# Mutating a nanobody against a YokE-like PH domain

Our target was a YokE-like PH domain-containing protein from Bacillaceae: MLYRHSYYCVTRSIHNGQQLYQEEECYLILSEDKITTDRNVFDLKHVFDMSYKDTVGLYGFLYLHTNKGVFSYNVKHAPDELIQIFHSLK

Our starting binder was this nanobody: QVQLVESGGGLVQAGGSLRLSCAASGSTSGIHMMGWYRQAPGKQRELVAAITNSGDLAYGDFVKGRFTISRGNAKNTVYLQMNSLSVEDTAVYYCAAFDAGAPPEEALYWGQGTQVTVSS

Backbone model:
């Protein structure tokens, strides 16, 4: 494990006419040869970029640009060091 | 809103070449990445080539040096030069653009697709 960054899985549901928001802390883990999340394992050679969109809301968005498409992750902290380490491996 | 228009697809003999073009219009200032994905019948969409604003390039493993992505002078146009085509390259080729200024559900734009058919 070279670096770990928290992201958040957010579920919106409706119970008795009221909105419920549930948040679960998950981890994006960068290793020398892969990126691992709770839902996916990416071979690092198939991830060609990482980018981050800062927002005024609760979450910013971390994007993985991959051979299978773009994957987004809700983050509370700017993933500057994660992105820096990722680019050092490319 | 971003609109993507592809051109250049068609029928070609194996070993031949095609050049695909994609022009982006509308609110293009936030576009971070443009590129090409392809989808053959019964298969998942897969990356062919991409280029970022910083000039970083990516190619799908199957490309093996045969294809080249480039950006036009206006930077809202990308080209895919496809050489040494084989039957396995037959697919619909989709232009894609990623708008870094949009939320995830509105950040990725797709063109209508252009058919590439390679005959033996």
């Amino acid at each position: 494990m070279l670096y770990r960054h928290s992201y958040y899985c957010v579920t919106r549901s409706i119970h008795n006419g009221q909105q419920l928001y549930q948040e679960e802390e998950c981890y994006l883990i960068l290793s020398e040869d892969k990126i691992t999340t709770d839902r996916n394992v990416f071979d690092l050679k198939h991830v060609f970029d990482m980018s981050y969109k800062d927002t005024v809301g609760l979450y910013g968005f971390l994007y993985l640009h991959t051979n299978k498409g773009v994957f987004s992750y809700n983050v509370k902290h700017a993933p500057d060091e994660l992105i820096q380490i990722f680019h050092s491996l490319k | 809103q971003v609109q993507l228009v592809e051109s250049g697809g068609g029928l070609v003999q194996a070993g031949g070449s095609l050049r695909l073009s994609c022009a982006a219009s509308g609110s293009t200032s936030g576009i971070h990445m443009m590129g090409w994905y392809r989808q053959a019948p019964g298969k998942q969409r897969e990356l062919v080539a991409a280029i970022t604003n910083s000039g970083d390039l990516a190619y799908g493993d199957f490309v093996k040096g045969r294809f080249t992505i480039s950006r036009g002078n206006a930077k809202n146009t990308v080209y895919l030069q496809m050489n040494s085509l084989s039957v396995e390259d037959t697919a619909v080729y989709y232009c894609a653009a990623f708008d870094a200024g949009a939320p995830p559900e509105e950040a990725l734009y797709w063109g209508q697709g252009t058919q590439v058919t390679v005959s033996s």

The site lay mostly on the target's β-strands, which presented aromatic Phe48, Phe61 and Tyr63 alongside Asp49, Lys53, His65 and Val70, with His46 and His87 in neighbouring helices. Numbering runs sequentially along each chain and follows no antibody scheme. Every structure and outcome here was computed, and none was measured.

## A100L

The first mutation, A100L in CDR3, was predicted to enhance affinity. The starting nanobody could not be placed reliably on the target, whereas this mutant settled with Leu100 against the target's Lys53 and Tyr63. Leucine plausibly reached the lysine's hydrocarbon stem and the tyrosine ring better than alanine could. This became the working design.

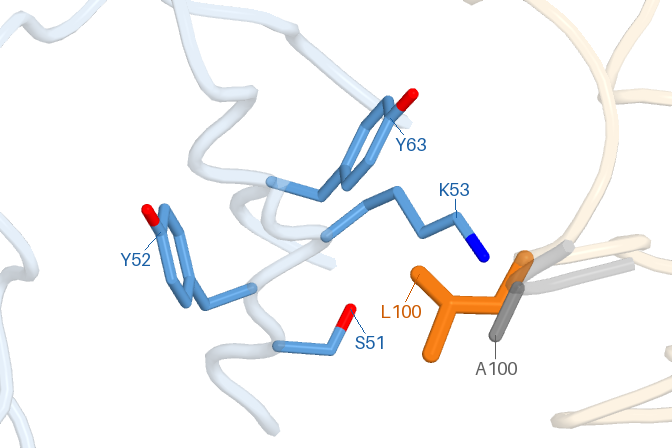
A100L is shown with the old side chain gray, the new one orange, and target Ser51, Tyr52, Lys53 and Tyr63 blue. Dashes in these pictures mark polar contacts in a single prediction; only those that persist from model to model count as bonds in the text.

## F98M, L100K and L108D

With F98M, L100K and L108D in CDR3, predicted affinity fell sharply, and no dependable pose remained. Phe98 had rested on the target's Tyr63, His65 and Val70, Leu100 on Lys53 and Tyr63, and Leu108 on Val70. Charges probably suited this packing poorly, though we could not separate the three effects.

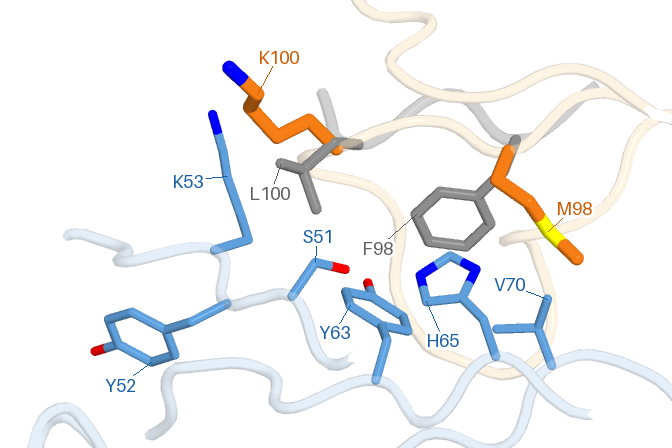
F98M and L100K are overlaid on the earlier pose, near target Lys53, Tyr63, His65 and Val70.

## D56R

What D56R did to modelled binding was strengthen it. In CDR2, Asp56 had sat near the target's Asp49, another negative charge. Arginine lay against Asp49 and His87 and hydrogen-bonded to the latter, so relief of repulsion was a likely contributor. The binder's Thr52 also gained contact with Phe48 and a hydrogen bond to Asp49. D56R joined the working design.

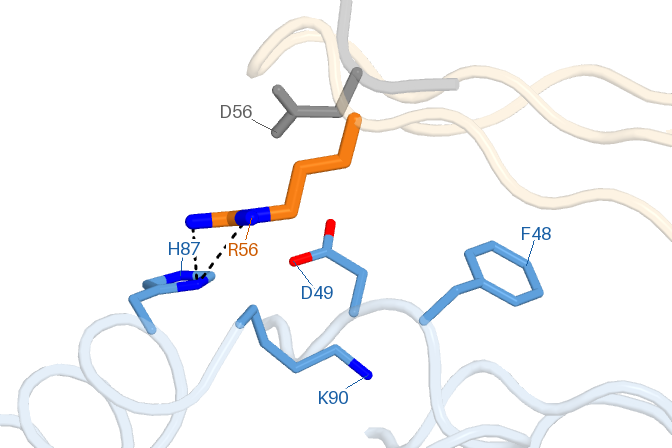
D56R appears with target Phe48, Asp49, His87 and Lys90.

## A102Y

In the computed complex, A102Y was an affinity-reducing change. Alanine at this CDR3 position only grazed the target's Tyr63, and tyrosine did no more. The contacts left the decline unexplained.

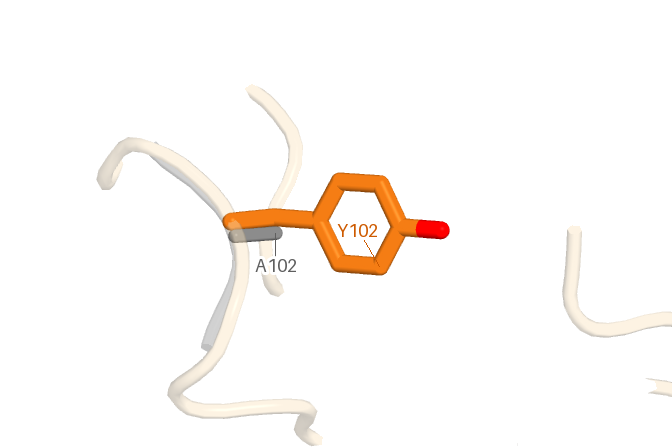
A102Y is shown with no target residue close enough to draw.

## M33L

When M33L was made in CDR1, predicted affinity was preserved. Methionine had brushed the target's Phe48, His65 and Val70. Leucine sat more snugly on Phe48 and His65, but the binder's Thr52 lost its packing and hydrogen bond, perhaps cancelling the gain. The working design kept methionine.

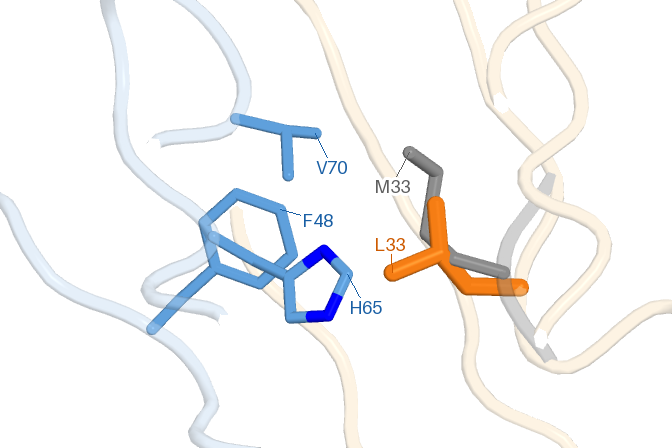
M33L appears beside target Phe48, His65 and Val70.

## P104V

The predicted effect of P104V was to weaken binding. This CDR3 proline had lain against the target's Phe61 and Tyr63, while valine kept only Phe61. The binder's Thr52 lost its hydrogen bond to Asp49, although its Ala102 gained a backbone bond to Lys53. Proline's ring may have both fitted the aromatic pair and steadied the loop.

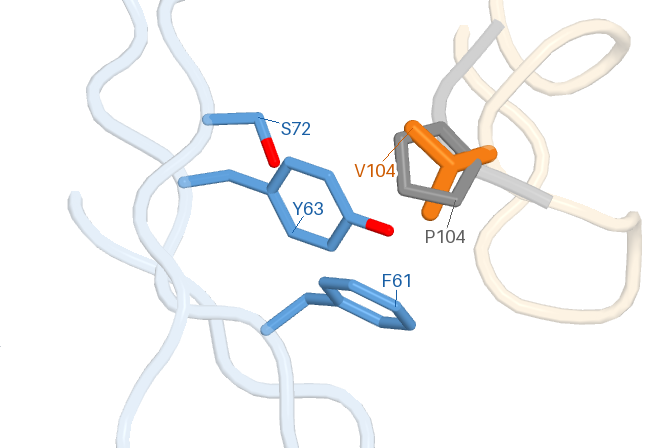
P104V is shown with target Phe61, Tyr63 and Ser72.

## M33H, A50W and L100V

Together, M33H, A50W and L100V were predicted to reduce affinity severely, leaving the binder's placement uncertain. Met33 had made only light contacts, but Ala50 in CDR2 had sat against the target's Phe48, and Leu100 against Ser51, Lys53 and Tyr63. Tryptophan may have crowded Phe48, or valine may have fallen short of its partners.

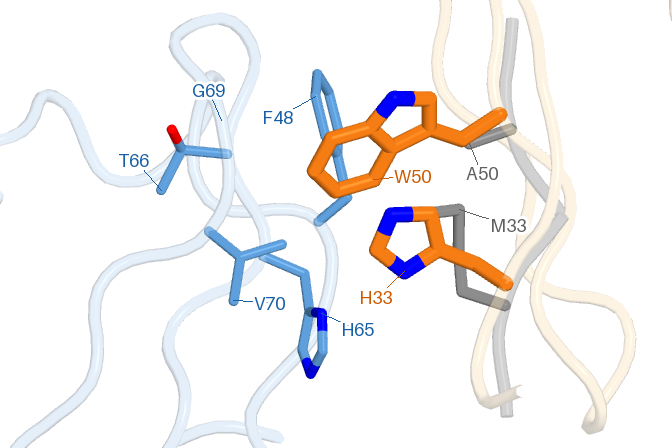
A50W and M33H appear with target Phe48, His65, Thr66, Gly69 and Val70.

## A50S, L100Q and P104L

With A50S, L100Q and P104L, computed affinity dropped steeply. The original residues had covered the target's Phe48, Phe61 and Tyr63, among others, and the mutant had no trustworthy pose to compare. Added polarity or the loss of proline's rigidity could each have contributed.

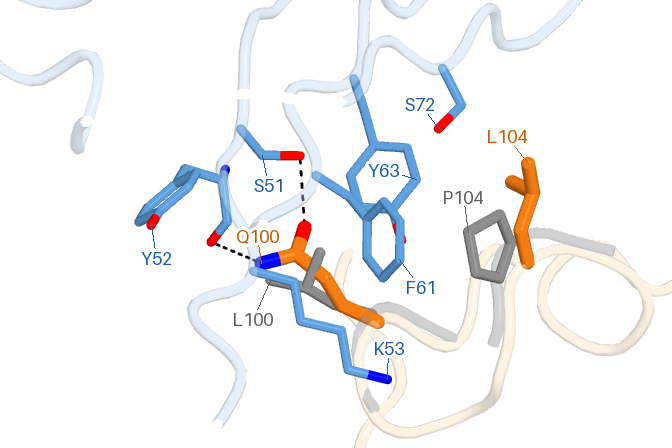
L100Q and P104L are shown with target residues including Lys53, Phe61 and Tyr63.

## M33W

What M33W did to predicted binding was strengthen it. Where methionine had only skimmed the surface, tryptophan pressed against the target's Phe48 and His65 and hydrogen-bonded to His65. The fit of its broad indole ring apparently outweighed the loss of the binder's Thr52 packing and hydrogen bond. M33W entered the working design.

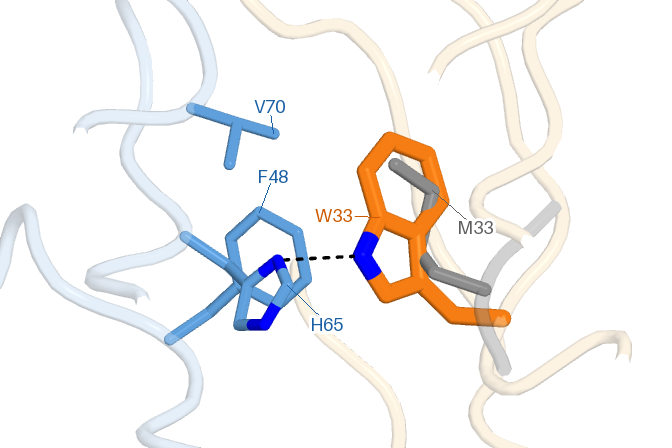
M33W appears beside target Phe48, His65 and Val70.

## N53T, A102L and L108D

The combination of N53T, A102L and L108D was strongly affinity-reducing in the model. Neither residue at CDR2 position 53 engaged the target consistently, and position 102 still just brushed Tyr63. Asp108, however, gave up leucine's contact with the target's Val70. That loss was the likeliest cause, though it was not isolated, and a new contact between the binder's Pro104 and target Ser72 did not compensate.

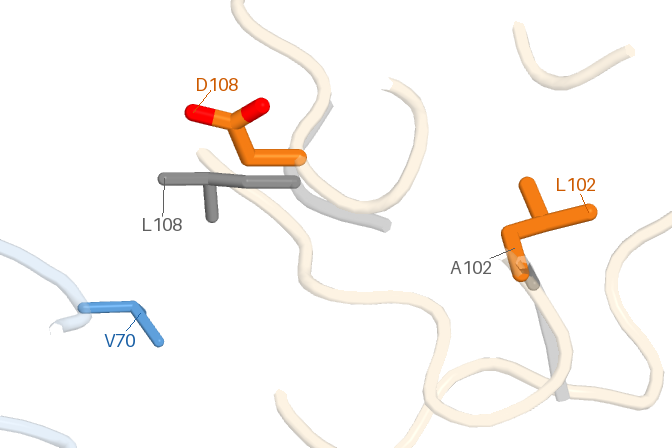
A102L and L108D are shown with target Val70.

## T52D

With T52D in CDR2, predicted affinity held steady. Threonine had only a glancing contact with the target's Asp49, and aspartate had no lasting partner, so there seemed little to lose. The binder's His32 also stopped resting on target Ser51. The working design stayed as it was.

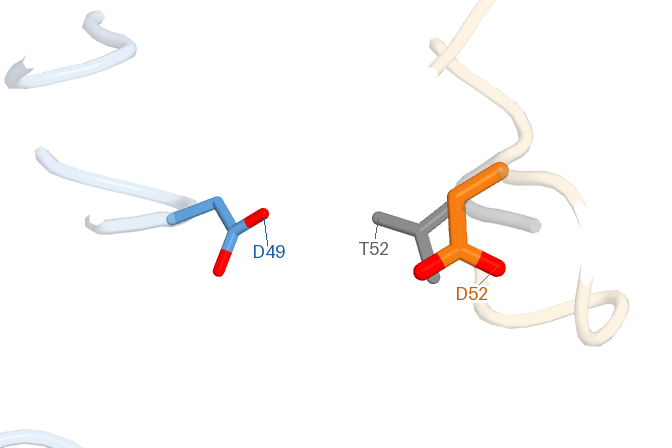
T52D appears with target Asp49.

## H32I, R56H and A58L

The joint effect of H32I, R56H and A58L was to weaken modelled binding greatly. In CDR1, His32 had hydrogen-bonded to the target's Asp49 and leaned on Ser51, while isoleucine made only faint contacts. His56 lost arginine's salt bridge to Asp49 and its hydrogen bond to His87. These losses apparently outweighed the gains: Leu58 in CDR2 reached target His46 as well as Phe48, and Leu100 formed a backbone bond to Lys53.

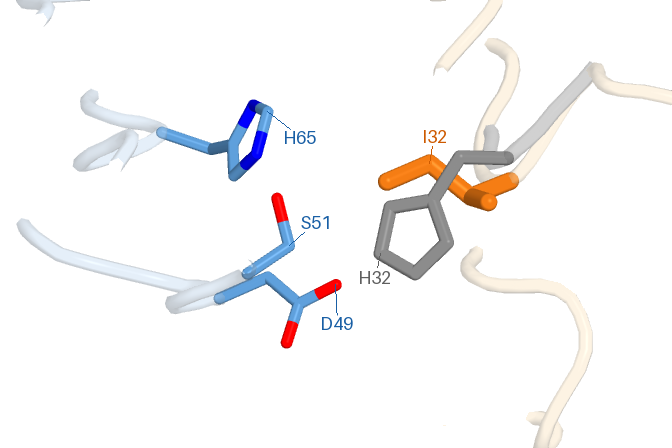
H32I is shown with target Asp49, Ser51 and His65.

## H32I, G101A and P103S

The mutant carrying H32I, G101A and P103S had enhanced predicted affinity. Ile32 again gave up the bond to target Asp49, and Ser103, like proline, merely grazed Tyr63. But CDR3 engaged the target's Lys53 more closely. Ala101 made a backbone hydrogen bond where glycine had hardly touched, and Leu100 added packing and its own backbone bond.

All three mutations entered the working design, with none credited alone. Since Ile32 was tolerated here, the previous mutant's decline more likely involved R56H or A58L.

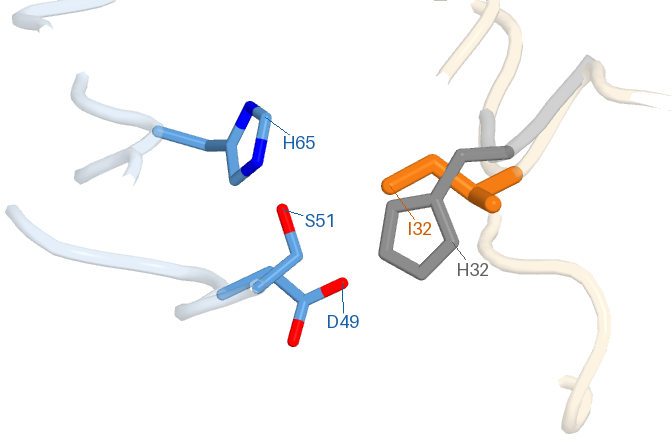
H32I appears beside target Asp49, Ser51 and His65.

## A101F

When A101F was made, computed affinity was essentially preserved. Position 101 kept its hydrogen bond to the target's Lys53, which ran through the backbone and so presumably depended little on side-chain size. The neighbouring bond to Lys53 shifted from the binder's Leu100 to Ala102. Alanine was retained.

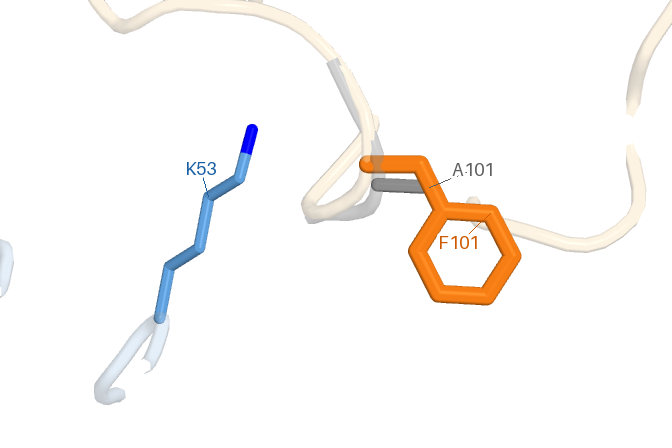
A101F is shown with target Lys53.

## W33Y

What W33Y did to predicted binding was weaken it drastically. Yet tyrosine, like tryptophan, lay against the target's Phe48 and His65 and hydrogen-bonded to His65, and the binder's Ala102 even gained a backbone bond to Lys53. These contacts did not explain the loss, though the indole's particular size and shape may have mattered.

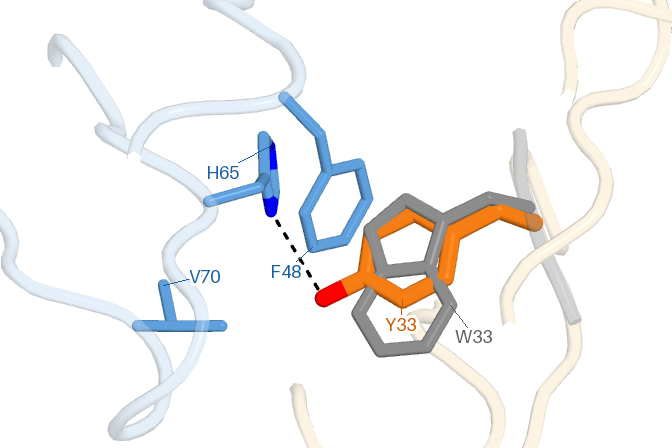
W33Y appears with target Phe48, His65 and Val70.

## A50R, T52R and F98I

A50R, T52R and F98I together caused a large reduction in predicted affinity, with no reliable placement. Ala50 had fitted against the target's Phe48, Thr52 had brushed Asp49, and Phe98 had spanned Tyr63, His65 and Val70. A long, charged residue at 50 and the missing ring at 98 were both plausible causes.

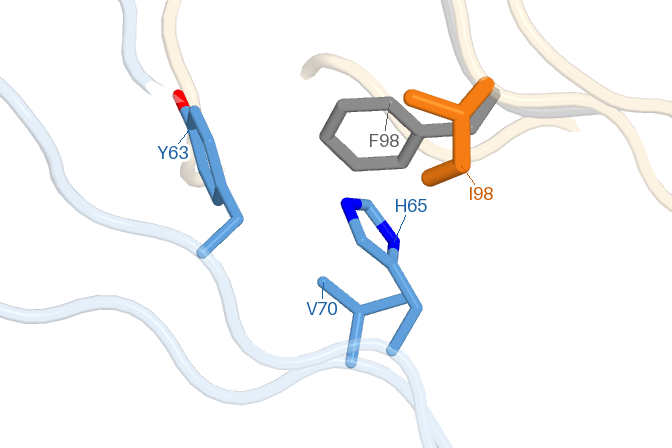
F98I is overlaid on the earlier pose, beside target Tyr63, His65 and Val70.

## A102L

With A102L alone, predicted affinity stayed about level. Leucine, like alanine, scarcely met the target's Lys53 and Tyr63, and it was not carried forward. Its neutrality here suggested that it had not driven the earlier loss alongside N53T and L108D.

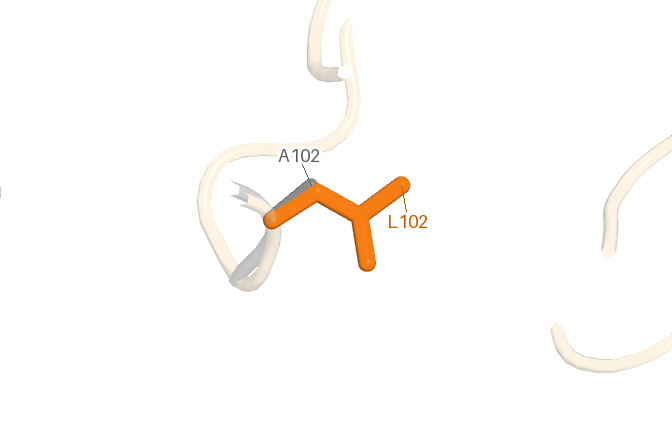
A102L is shown with no target residue near enough to draw.

## What the predictions favored

The best design carried H32I, M33W, D56R, A100L, G101A and P103S. It was predicted to bind far better than the start, with a confidently modelled interface.

Its sequence was: QVQLVESGGGLVQAGGSLRLSCAASGSTSGIIWMGWYRQAPGKQRELVAAITNSGRLAYGDFVKGRFTISRGNAKNTVYLQMNSLSVEDTAVYYCAAFDLAASPEEALYWGQGTQVTVSS

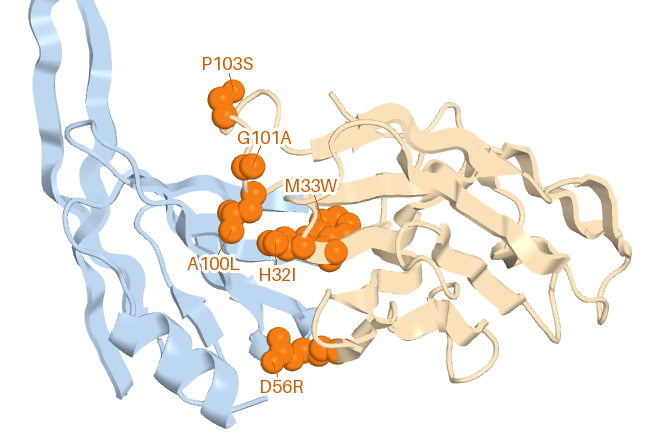
The final complex shows the target in pale blue and the binder in pale orange, with side chains that differ from the start as orange spheres.

So what did this target want? The predictions favored a hydrophobic CDR3 across its strands: Phe98 on Tyr63, His65 and Val70, Leu100 on Ser51 through Lys53 and Tyr63, Pro104 on Phe61 and Tyr63, and Leu108 on Val70, with backbone bonds from 100 and 101 to Lys53. They also favored tryptophan at binder position 33, against Phe48 and His65, and arginine at 56, near Asp49 and His87.

The binder's small Ala50 and Ala58 bordered target Phe48. Its framework contributed too, though it was never varied, with Tyr37, Leu47 and Asp61 hydrogen-bonding to target Thr66, Asn67 and His46 respectively.

The predictions disfavored aspartate at 56, tyrosine at 33 or 102, and valine at 104, and extra bulk at 101 or 102 gained nothing. Less certainly, because those mutations came in groups, they argued against polar or charged residues at 100 and 108, and against replacing Ala50 or Phe98.